Biochemist: The target is ribonuclease VapC from Brachybacterium nesterenkovii: MTAPTDLAVLDASIVIAAQNPAEPLHDRVLSLLDEAAGLPWILHPLTHTELLVLPARAGGADAVARYQGLLTELGIEAAEPDGPADLHRREARVELAELRARTGLKLPDAAVLHLAVGTGALLLTLDERLARAARDEGVEVLGF

The starting design is a nanobody: EVQLVESGGGLVQAGGSLRLSCVASGITSDLLFVAWYRQPPGNERDWVATIQFEEPQYADSVKGRFTVSRDNAKNTLYLQMNSLEPEDTATYYCWDSLRRIWGQGTLVTVSS

Predicted structure:
């Protein structure tokens, strides 16, 4: 028996496709975000880092600040410190290592899943392997 | 409240040029992910061009003829349309996908 989810974790594929009309699944992602519109949207800190790479490359600190301002305006927040997936906790690092070992996911994807498991969040992703692993862990998924 | 307002449309002969502008108001960040769409008469809206972190992308039908650019200081997105064809006749819209905001559109008519 699973309590209703109170928040949504977005992976990078969701945000990237929402930003870019040229992405094949752009319209599909906008629909998924509409389905989750009533929930707070959070990012794993590694997802947030991943999203900042292109603005950093394109225009340095100024471009990063502009992009971060947009995310904040849209209510897309990085996960709070001291949460269940805070990797400063040894137990969280052990949990993440075990999750990566059993799922075969690359560490960034395993970290996203770890956050979703720990928070009971709805996971939004376009990554088929991540979606499958999430369902196997009992996480509700929108996307694949 | 964020609003997008297009301008620069009009009647032009085939082979001609127009420059469209999309000005944002009420915005506190920039136009990073605002794109141009068009709706030909009797058809659905089609994506035309976007600019992602200073990298433009174009629909195949307009590559080499249209150029998208952005002036962050003016909160304005531009579409330079050259070598216009009658098939380019459409209402042109700005779309902010993350904020889900359409502009009101500006009509471009290309005559033979």
């Amino acid at each position: 028996m699973t309590a209703p989810t109170d928040l949504a974790v977005l992976d990078a594929s969701i945000v990237i496709a929402a930003q870019n009309p040229a992405e094949p699944l752009h319209d599909r992602v906008l629909s998924l975000l509409d389905e989750a519109a009533g929930l707070p949207w959070i990012l794993h800190p590694l997802t947030h880092t991943e999203l900042l790479v292109l603005p950093a490359r394109a225009g340095g600190a100024d471009a990063v600040a502009r992009y971060q301002g947009l995310l904040t305006e849209l209510g897309i927040e990085a996960a709070e410190p001291d949460g269940p997936a805070d990797l400063h906790r040894r137990e969280a690092r052990v949990e993440l290592a075990e999750l990566r070992a059993r799922t075969g996911l690359k560490l960034p994807d395993a970290a996203v899943l770890h956050l979703a498991v720990g928070t009971g969040a709805l996971l939004l992703t376009l990554d088929e392997r991540l979606a499958r692993a999430a369902r196997d862990e009992g996480v509700e998924v929108l996307g694949f | 409240e964020v609003q997008l307002v297009e301008s620069g449309g009009g009647l032009v002969q085939a082979g001609g040029s127009l420059r469209l502008s999309c000005v944002a108001s009420g915005i506190t960040s920039d136009l990073l992910f605002v794109a141009w769409y068009r709706q030909p008469p009797g058809n659905e809206r089609d994506w035309v061009a976007t600019i992602q972190f200073e990298e433009p992308q174009y629909a195949d039908s307009v590559k080499g003829r249209f150029t998208v650019s952005r002036d962050n200081a003016k909160n304005t997105l531009y579409l330079q349309m050259n070598s216009l064809e009658p098939e380019d006749t459409a209402t042109y819209y700005c779309w902010d996908s993350l904020r889900r905001i359409w502009g009101q559109g500006t009509l471009v008519t290309v005559s033979s």

How does it sit?

Structural biologist: Every structure and outcome here is computed, not measured, with binding predicted from how a model rates the interface. Numbering is sequential along each chain, not an antibody scheme.

The binder's Phe33, Phe53 and Leu98 cover a largely hydrophobic surface that includes target Leu54, Tyr67, Leu70 and Leu74. Framework and CDR2 residues cradle the target's Asn20–Ala22 loop. Binder Asp30, Arg99 and Arg100 form salt bridges with target Arg66, Glu73 and Asp34, respectively. This design is our first reference, meaning the best so far.

Biochemist: The first step combines Thr28Ile in CDR1 with Trp95Phe and Arg100Pro in CDR3. What happens?

Structural biologist: Thr28 hydrogen-bonds to target Glu73, Trp95 grazes target His26 and Leu30, and Arg100 holds target Leu30 and Asp34. The predicted loss is large, with no reliable pose. Proline removes a charge and constrains the backbone, but any of the mutations could contribute.

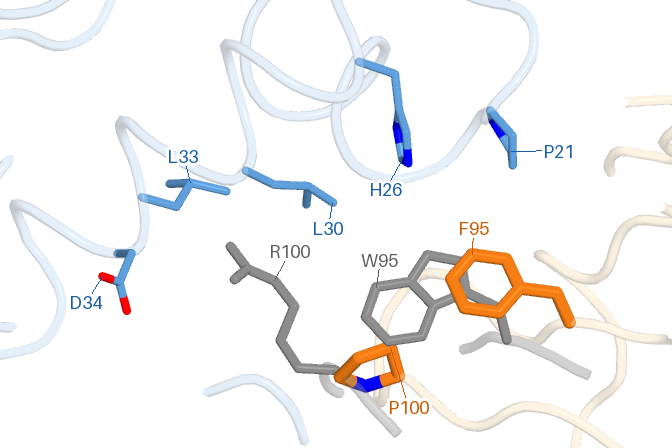
Arg100Pro and Trp95Phe, with old side chains gray and new ones orange, near target His26, Leu30 and Asp34 in blue. Each close-up shows one of several predicted models, with close polar atoms joined by dashes; the text follows the consensus of the predictions, so the two can differ.

Biochemist: What about Ser29Asp and Asp30Arg in CDR1?

Structural biologist: Ser29 hydrogen-bonds to target Glu73, while Asp30 pairs with target Arg66. A large predicted loss follows, and the binder's placement becomes uncertain. Each new side chain would face a like charge, so repulsion is plausible.

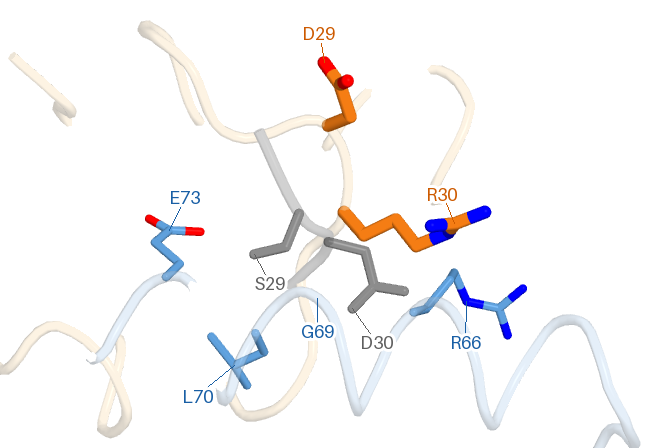
Ser29Asp and Asp30Arg, laid onto the earlier design's pose, near target Arg66 and Glu73.

Biochemist: And Gln57His in CDR2, with Leu98Val and Arg99Leu in CDR3?

Structural biologist: Gln57 hydrogen-bonds to target Asn20, Leu98 rests against target Ala18, Gln19 and Leu74, and Arg99 pairs with target Glu73. This gives a large predicted loss and no dependable pose. Losing the salt bridge may matter, though the effects cannot be separated.

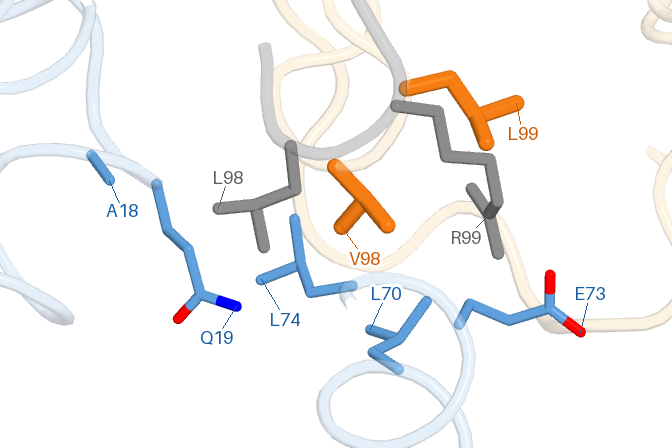
Leu98Val and Arg99Leu near target Ala18, Gln19, Glu73 and Leu74.

Biochemist: What does Phe33Tyr do alone?

Structural biologist: This CDR1 ring nestles among target Gln19, Tyr67 and Leu70. Adding the hydroxyl brings a predicted loss. Tyrosine keeps those partners, while binder Phe53 exchanges target Leu54 for Ala58 and Ala63. The site may accommodate an extra polar group poorly.

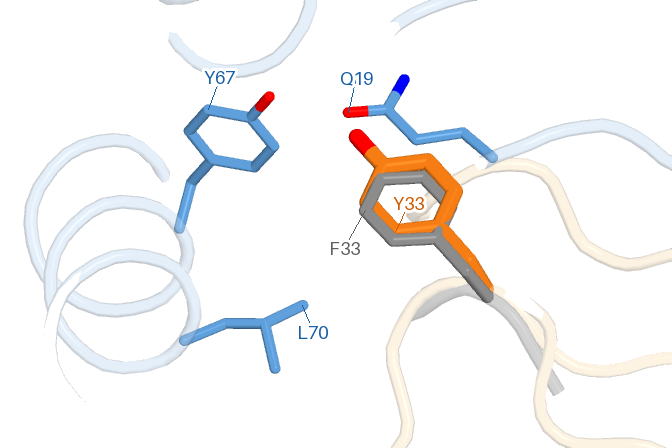
Phe33Tyr beside target Gln19, Tyr67 and Leu70.

Biochemist: How about Glu54Asp in CDR2, with Ser97Thr and Leu98Met in CDR3?

Structural biologist: Glu54 has no persistent partner, Ser97 hydrogen-bonds to the backbone of target Ala18, and Leu98 meets target Ala18, Gln19 and Leu74. The result is a predicted gain, so all three enter the reference. Thr97 lies against target Gln19 and Pro21, and Met98 adds target Leu70 to leucine's contacts. Fuller packing probably helps, although no single mutation can take the credit.

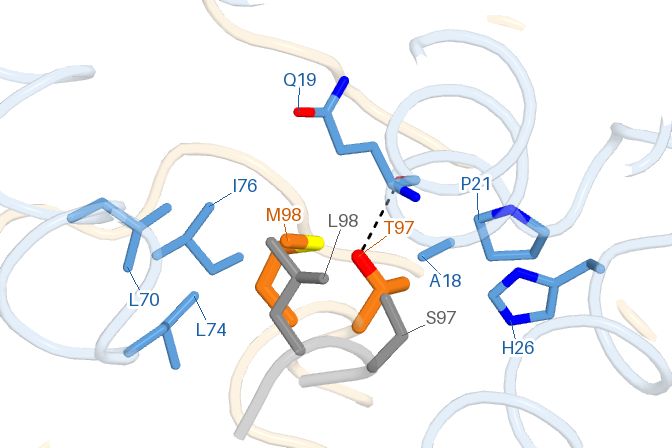
Leu98Met and Ser97Thr near target Ala18, Gln19, Pro21, Leu70 and Leu74.

Biochemist: What comes of Phe33Ser with Ala35Ile in CDR1?

Structural biologist: Phe33 contacts target Gln19, Tyr67 and Leu70, whereas Ala35 now only brushes target Pro21. The pair produces a large predicted loss. Ile35 presses against that proline, but Ser33 scarcely reaches target Leu70, and binder Leu32 loses target Arg66 and Leu70. The added bulk seemingly cannot make up for the missing ring.

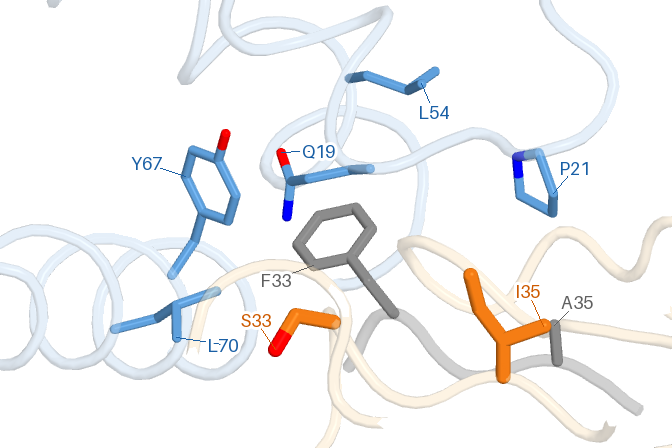
Phe33Ser and Ala35Ile near target Gln19, Pro21, Tyr67 and Leu70.

Biochemist: And Ser29Thr with Asp30Gly?

Structural biologist: Ser29 hydrogen-bonds to target Glu73 through backbone and side chain, and Asp30 pairs with target Arg66. Here there is a predicted gain, and both mutations join the reference. Thr29 settles against target Gly69 and Leu70, while Gly30 has no lasting contact. Binder Thr28 loses its bond to target Glu73, but binder Arg99 adds packing against target Leu70 and Glu73. Perhaps threonine's methyl and glycine's flexibility allow a fit that outweighs the lost polar bonds.

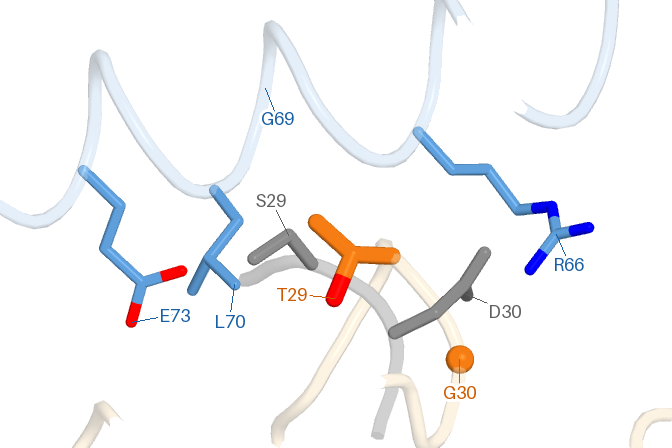
Ser29Thr and Asp30Gly near target Arg66, Gly69, Leu70 and Glu73.

Biochemist: The next step makes two reversions, Thr29Ser and Met98Leu. How does it fare?

Structural biologist: Thr29 touches target Gly69 and Leu70, and Met98 spans target Ala18, Gln19, Leu70 and Leu74. Reverting them is a predicted loss. Ser29 hydrogen-bonds to target Glu73 and the nearby backbone, while Leu98 falls short of target Leu70. This suggests that packing matters more here than extra hydrogen bonds.

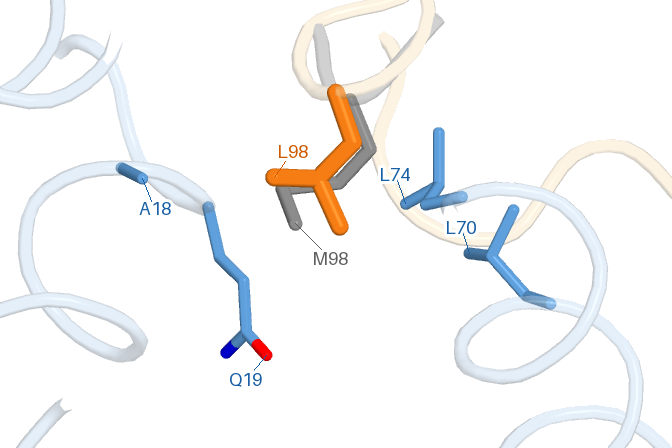
Met98Leu beside target Ala18, Gln19, Leu70 and Leu74.

Biochemist: What about Phe33Lys, with Thr50Val and Phe53Val in CDR2?

Structural biologist: Phe33 sits among target Gln19, Tyr67 and Leu70, Thr50 meets target Pro21, and Phe53 covers target Leu54, Pro55, Ala58, Ala63 and Tyr67. The predicted loss is large, leaving no trustworthy pose. Removing both rings and putting a charge at a hydrophobic site is the likely cause.

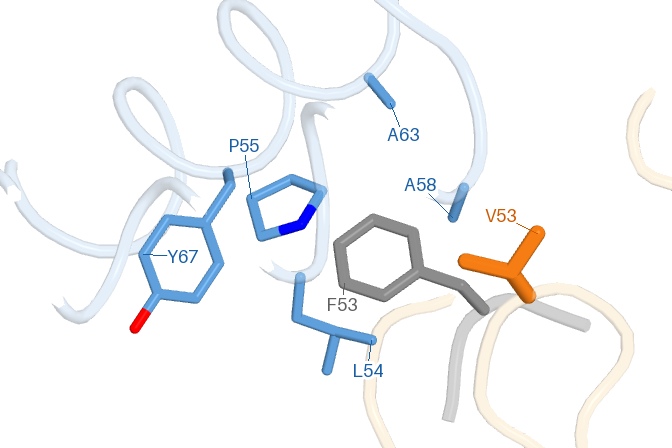
Phe53Val, laid onto the earlier design's pose, near target Leu54, Pro55 and Tyr67.

Biochemist: And Thr29Met with Arg100Lys?

Structural biologist: Thr29 rests on target Gly69 and Leu70, while Arg100 lies against target Leu30 and pairs with target Asp34. Together the mutations cause a large predicted loss. Met29 keeps threonine's partners, and Lys100 keeps the salt bridge but loses target Leu30. Charge alone may be insufficient, or methionine may be too bulky.

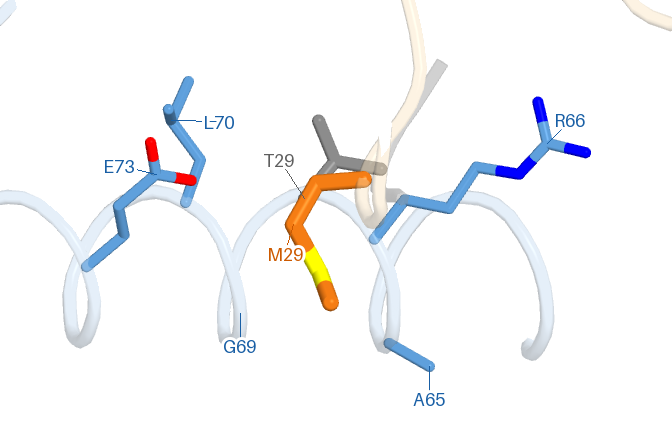
Thr29Met near target Arg66, Gly69 and Leu70.

Biochemist: What does Thr29Val do by itself?

Structural biologist: It swaps a hydroxyl for a methyl on the residue facing target Gly69 and Leu70. That yields a predicted loss. Valine retains both contacts, and its backbone hydrogen-bonds to target Arg66, so the contacts don't explain the result. Threonine's combination of branching and polarity may suit this spot.

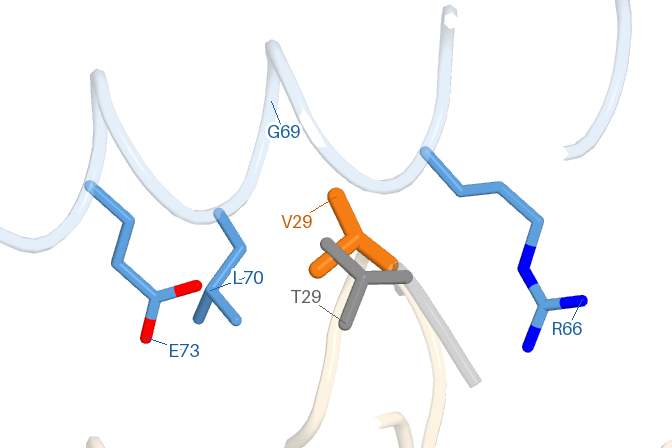
Thr29Val beside target Arg66, Gly69 and Leu70.

Biochemist: How about Val34Met in CDR1?

Structural biologist: Binder Val34 makes no stable contact with the target. The step gives a predicted gain and becomes the reference. Met34 makes none either, so the contacts offer no explanation. It might help position the neighbouring binder Phe33.

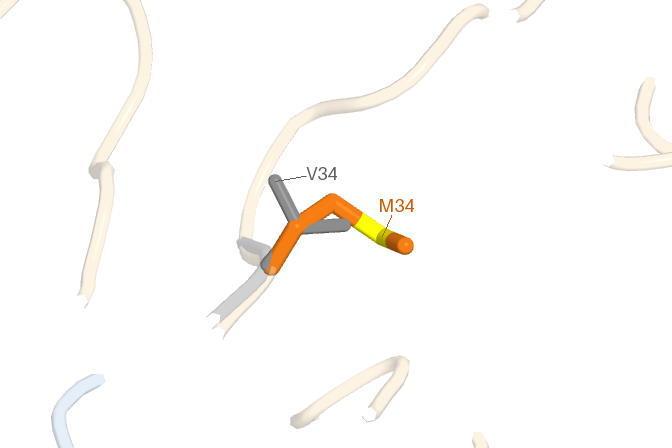
Val34Met, with no target residue close enough to be drawn.

Biochemist: And Glu55Leu in CDR2?

Structural biologist: Glu55 has no regular target partner. Predicted binding is essentially unchanged, so the reference keeps glutamate. Leu55 skims target Leu54, which binder Gln52 now also meets, while binder Leu32 loses target Tyr67. These shifts may cancel out.

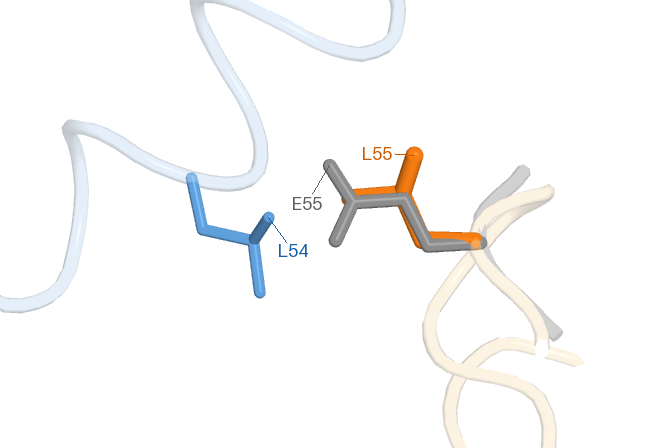
Glu55Leu near target Leu54.

Biochemist: What happens with Arg99His and Arg100Val?

Structural biologist: The arginines form salt bridges with target Glu73 and Asp34, and lean on target Leu70 and Leu30. Replacing them brings a large predicted loss. His99 hydrogen-bonds to target Glu73, but Val100 has no consistent partner. Losing both salt bridges probably accounts for much of it.

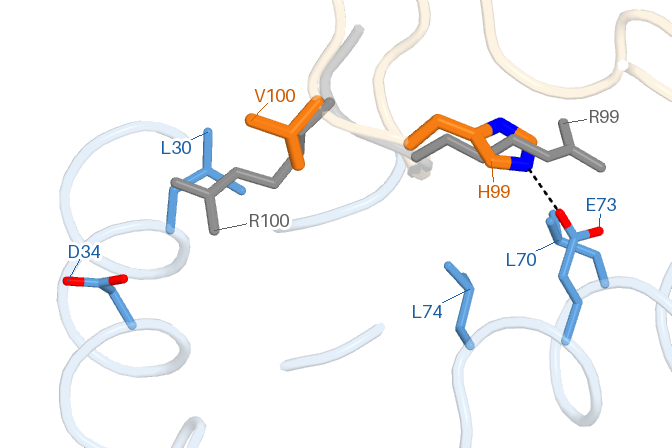
Arg99His and Arg100Val near target Leu30, Asp34, Leu70 and Glu73.

Biochemist: What about Thr97Met?

Structural biologist: Thr97 fits against target Gln19 and Pro21. This mutation alone gives a large predicted loss. Methionine touches the same residues, so the contacts leave the cause unclear. A long side chain may crowd a space suited to a short one.

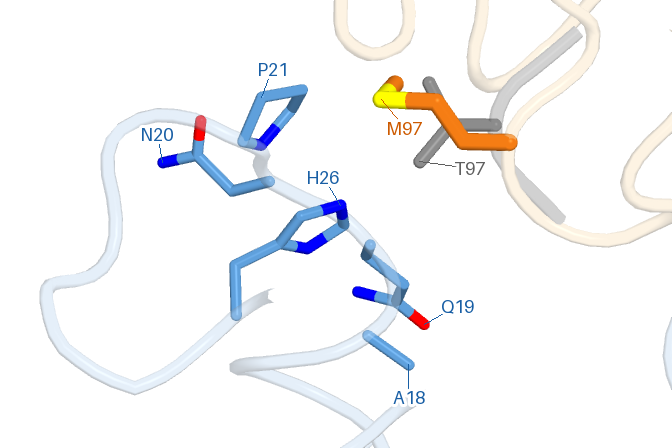
Thr97Met near target Gln19, Pro21 and His26.

Biochemist: And Phe53Ser with Asp54Gly?

Structural biologist: Phe53 covers target Leu54, Pro55, Ala58, Ala63 and Tyr67, while Asp54 just grazes target Ala58. A large predicted loss results. Ser53 retains only target Leu54, and Gly54 has no lasting contact. Uncovering the hydrophobic patch is the likely cost, though glycine may also loosen the loop.

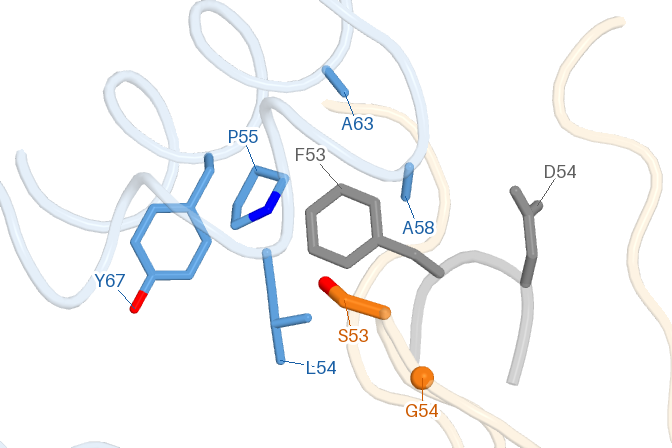
Phe53Ser and Asp54Gly near target Leu54, Pro55, Ala58, Ala63 and Tyr67.

Biochemist: Which design comes out best overall?

Structural biologist: The one carrying Ser29Thr, Asp30Gly, Val34Met, Glu54Asp, Ser97Thr and Leu98Met. It shows a large predicted gain over the start, with a confidently modelled interface.

Its sequence is: EVQLVESGGGLVQAGGSLRLSCVASGITTGLLFMAWYRQPPGNERDWVATIQFDEPQYADSVKGRFTVSRDNAKNTLYLQMNSLEPEDTATYYCWDTMRRIWGQGTLVTVSS

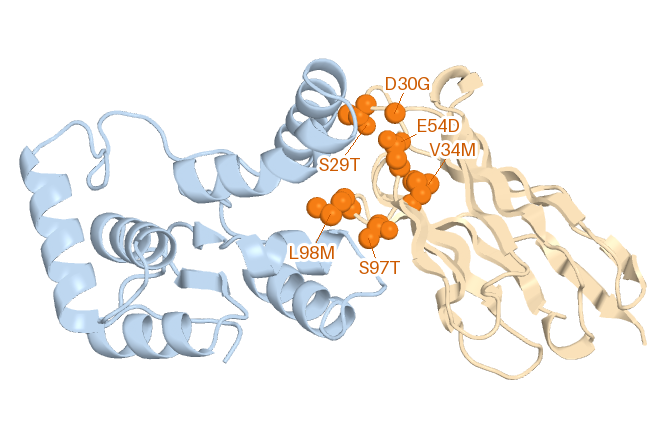
The final complex, with the target pale blue, the binder pale orange and side chains that differ from the start as orange spheres.

Biochemist: So what does this target want from a binder?

Structural biologist: The predictions favor a hydrophobic centre, with binder Phe33 and Phe53 around target Leu54 and Tyr67, and flexible Met98 reaching target Leu70 and Leu74. Beside it, they favor compact threonines at binder positions 29 and 97, and arginines at 99 and 100 that combine packing with salt bridges to target Glu73 and Asp34. Binder Met34 is preferred, apparently indirectly, while the salt bridge to target Arg66 seems dispensable.

On the binder, single mutations argue against tyrosine at 33, valine at 29 and especially methionine at 97. Combined mutations suggest, less directly, that a design should avoid shrinking either phenylalanine, replacing those arginines, or placing like charges opposite target Arg66 and Glu73.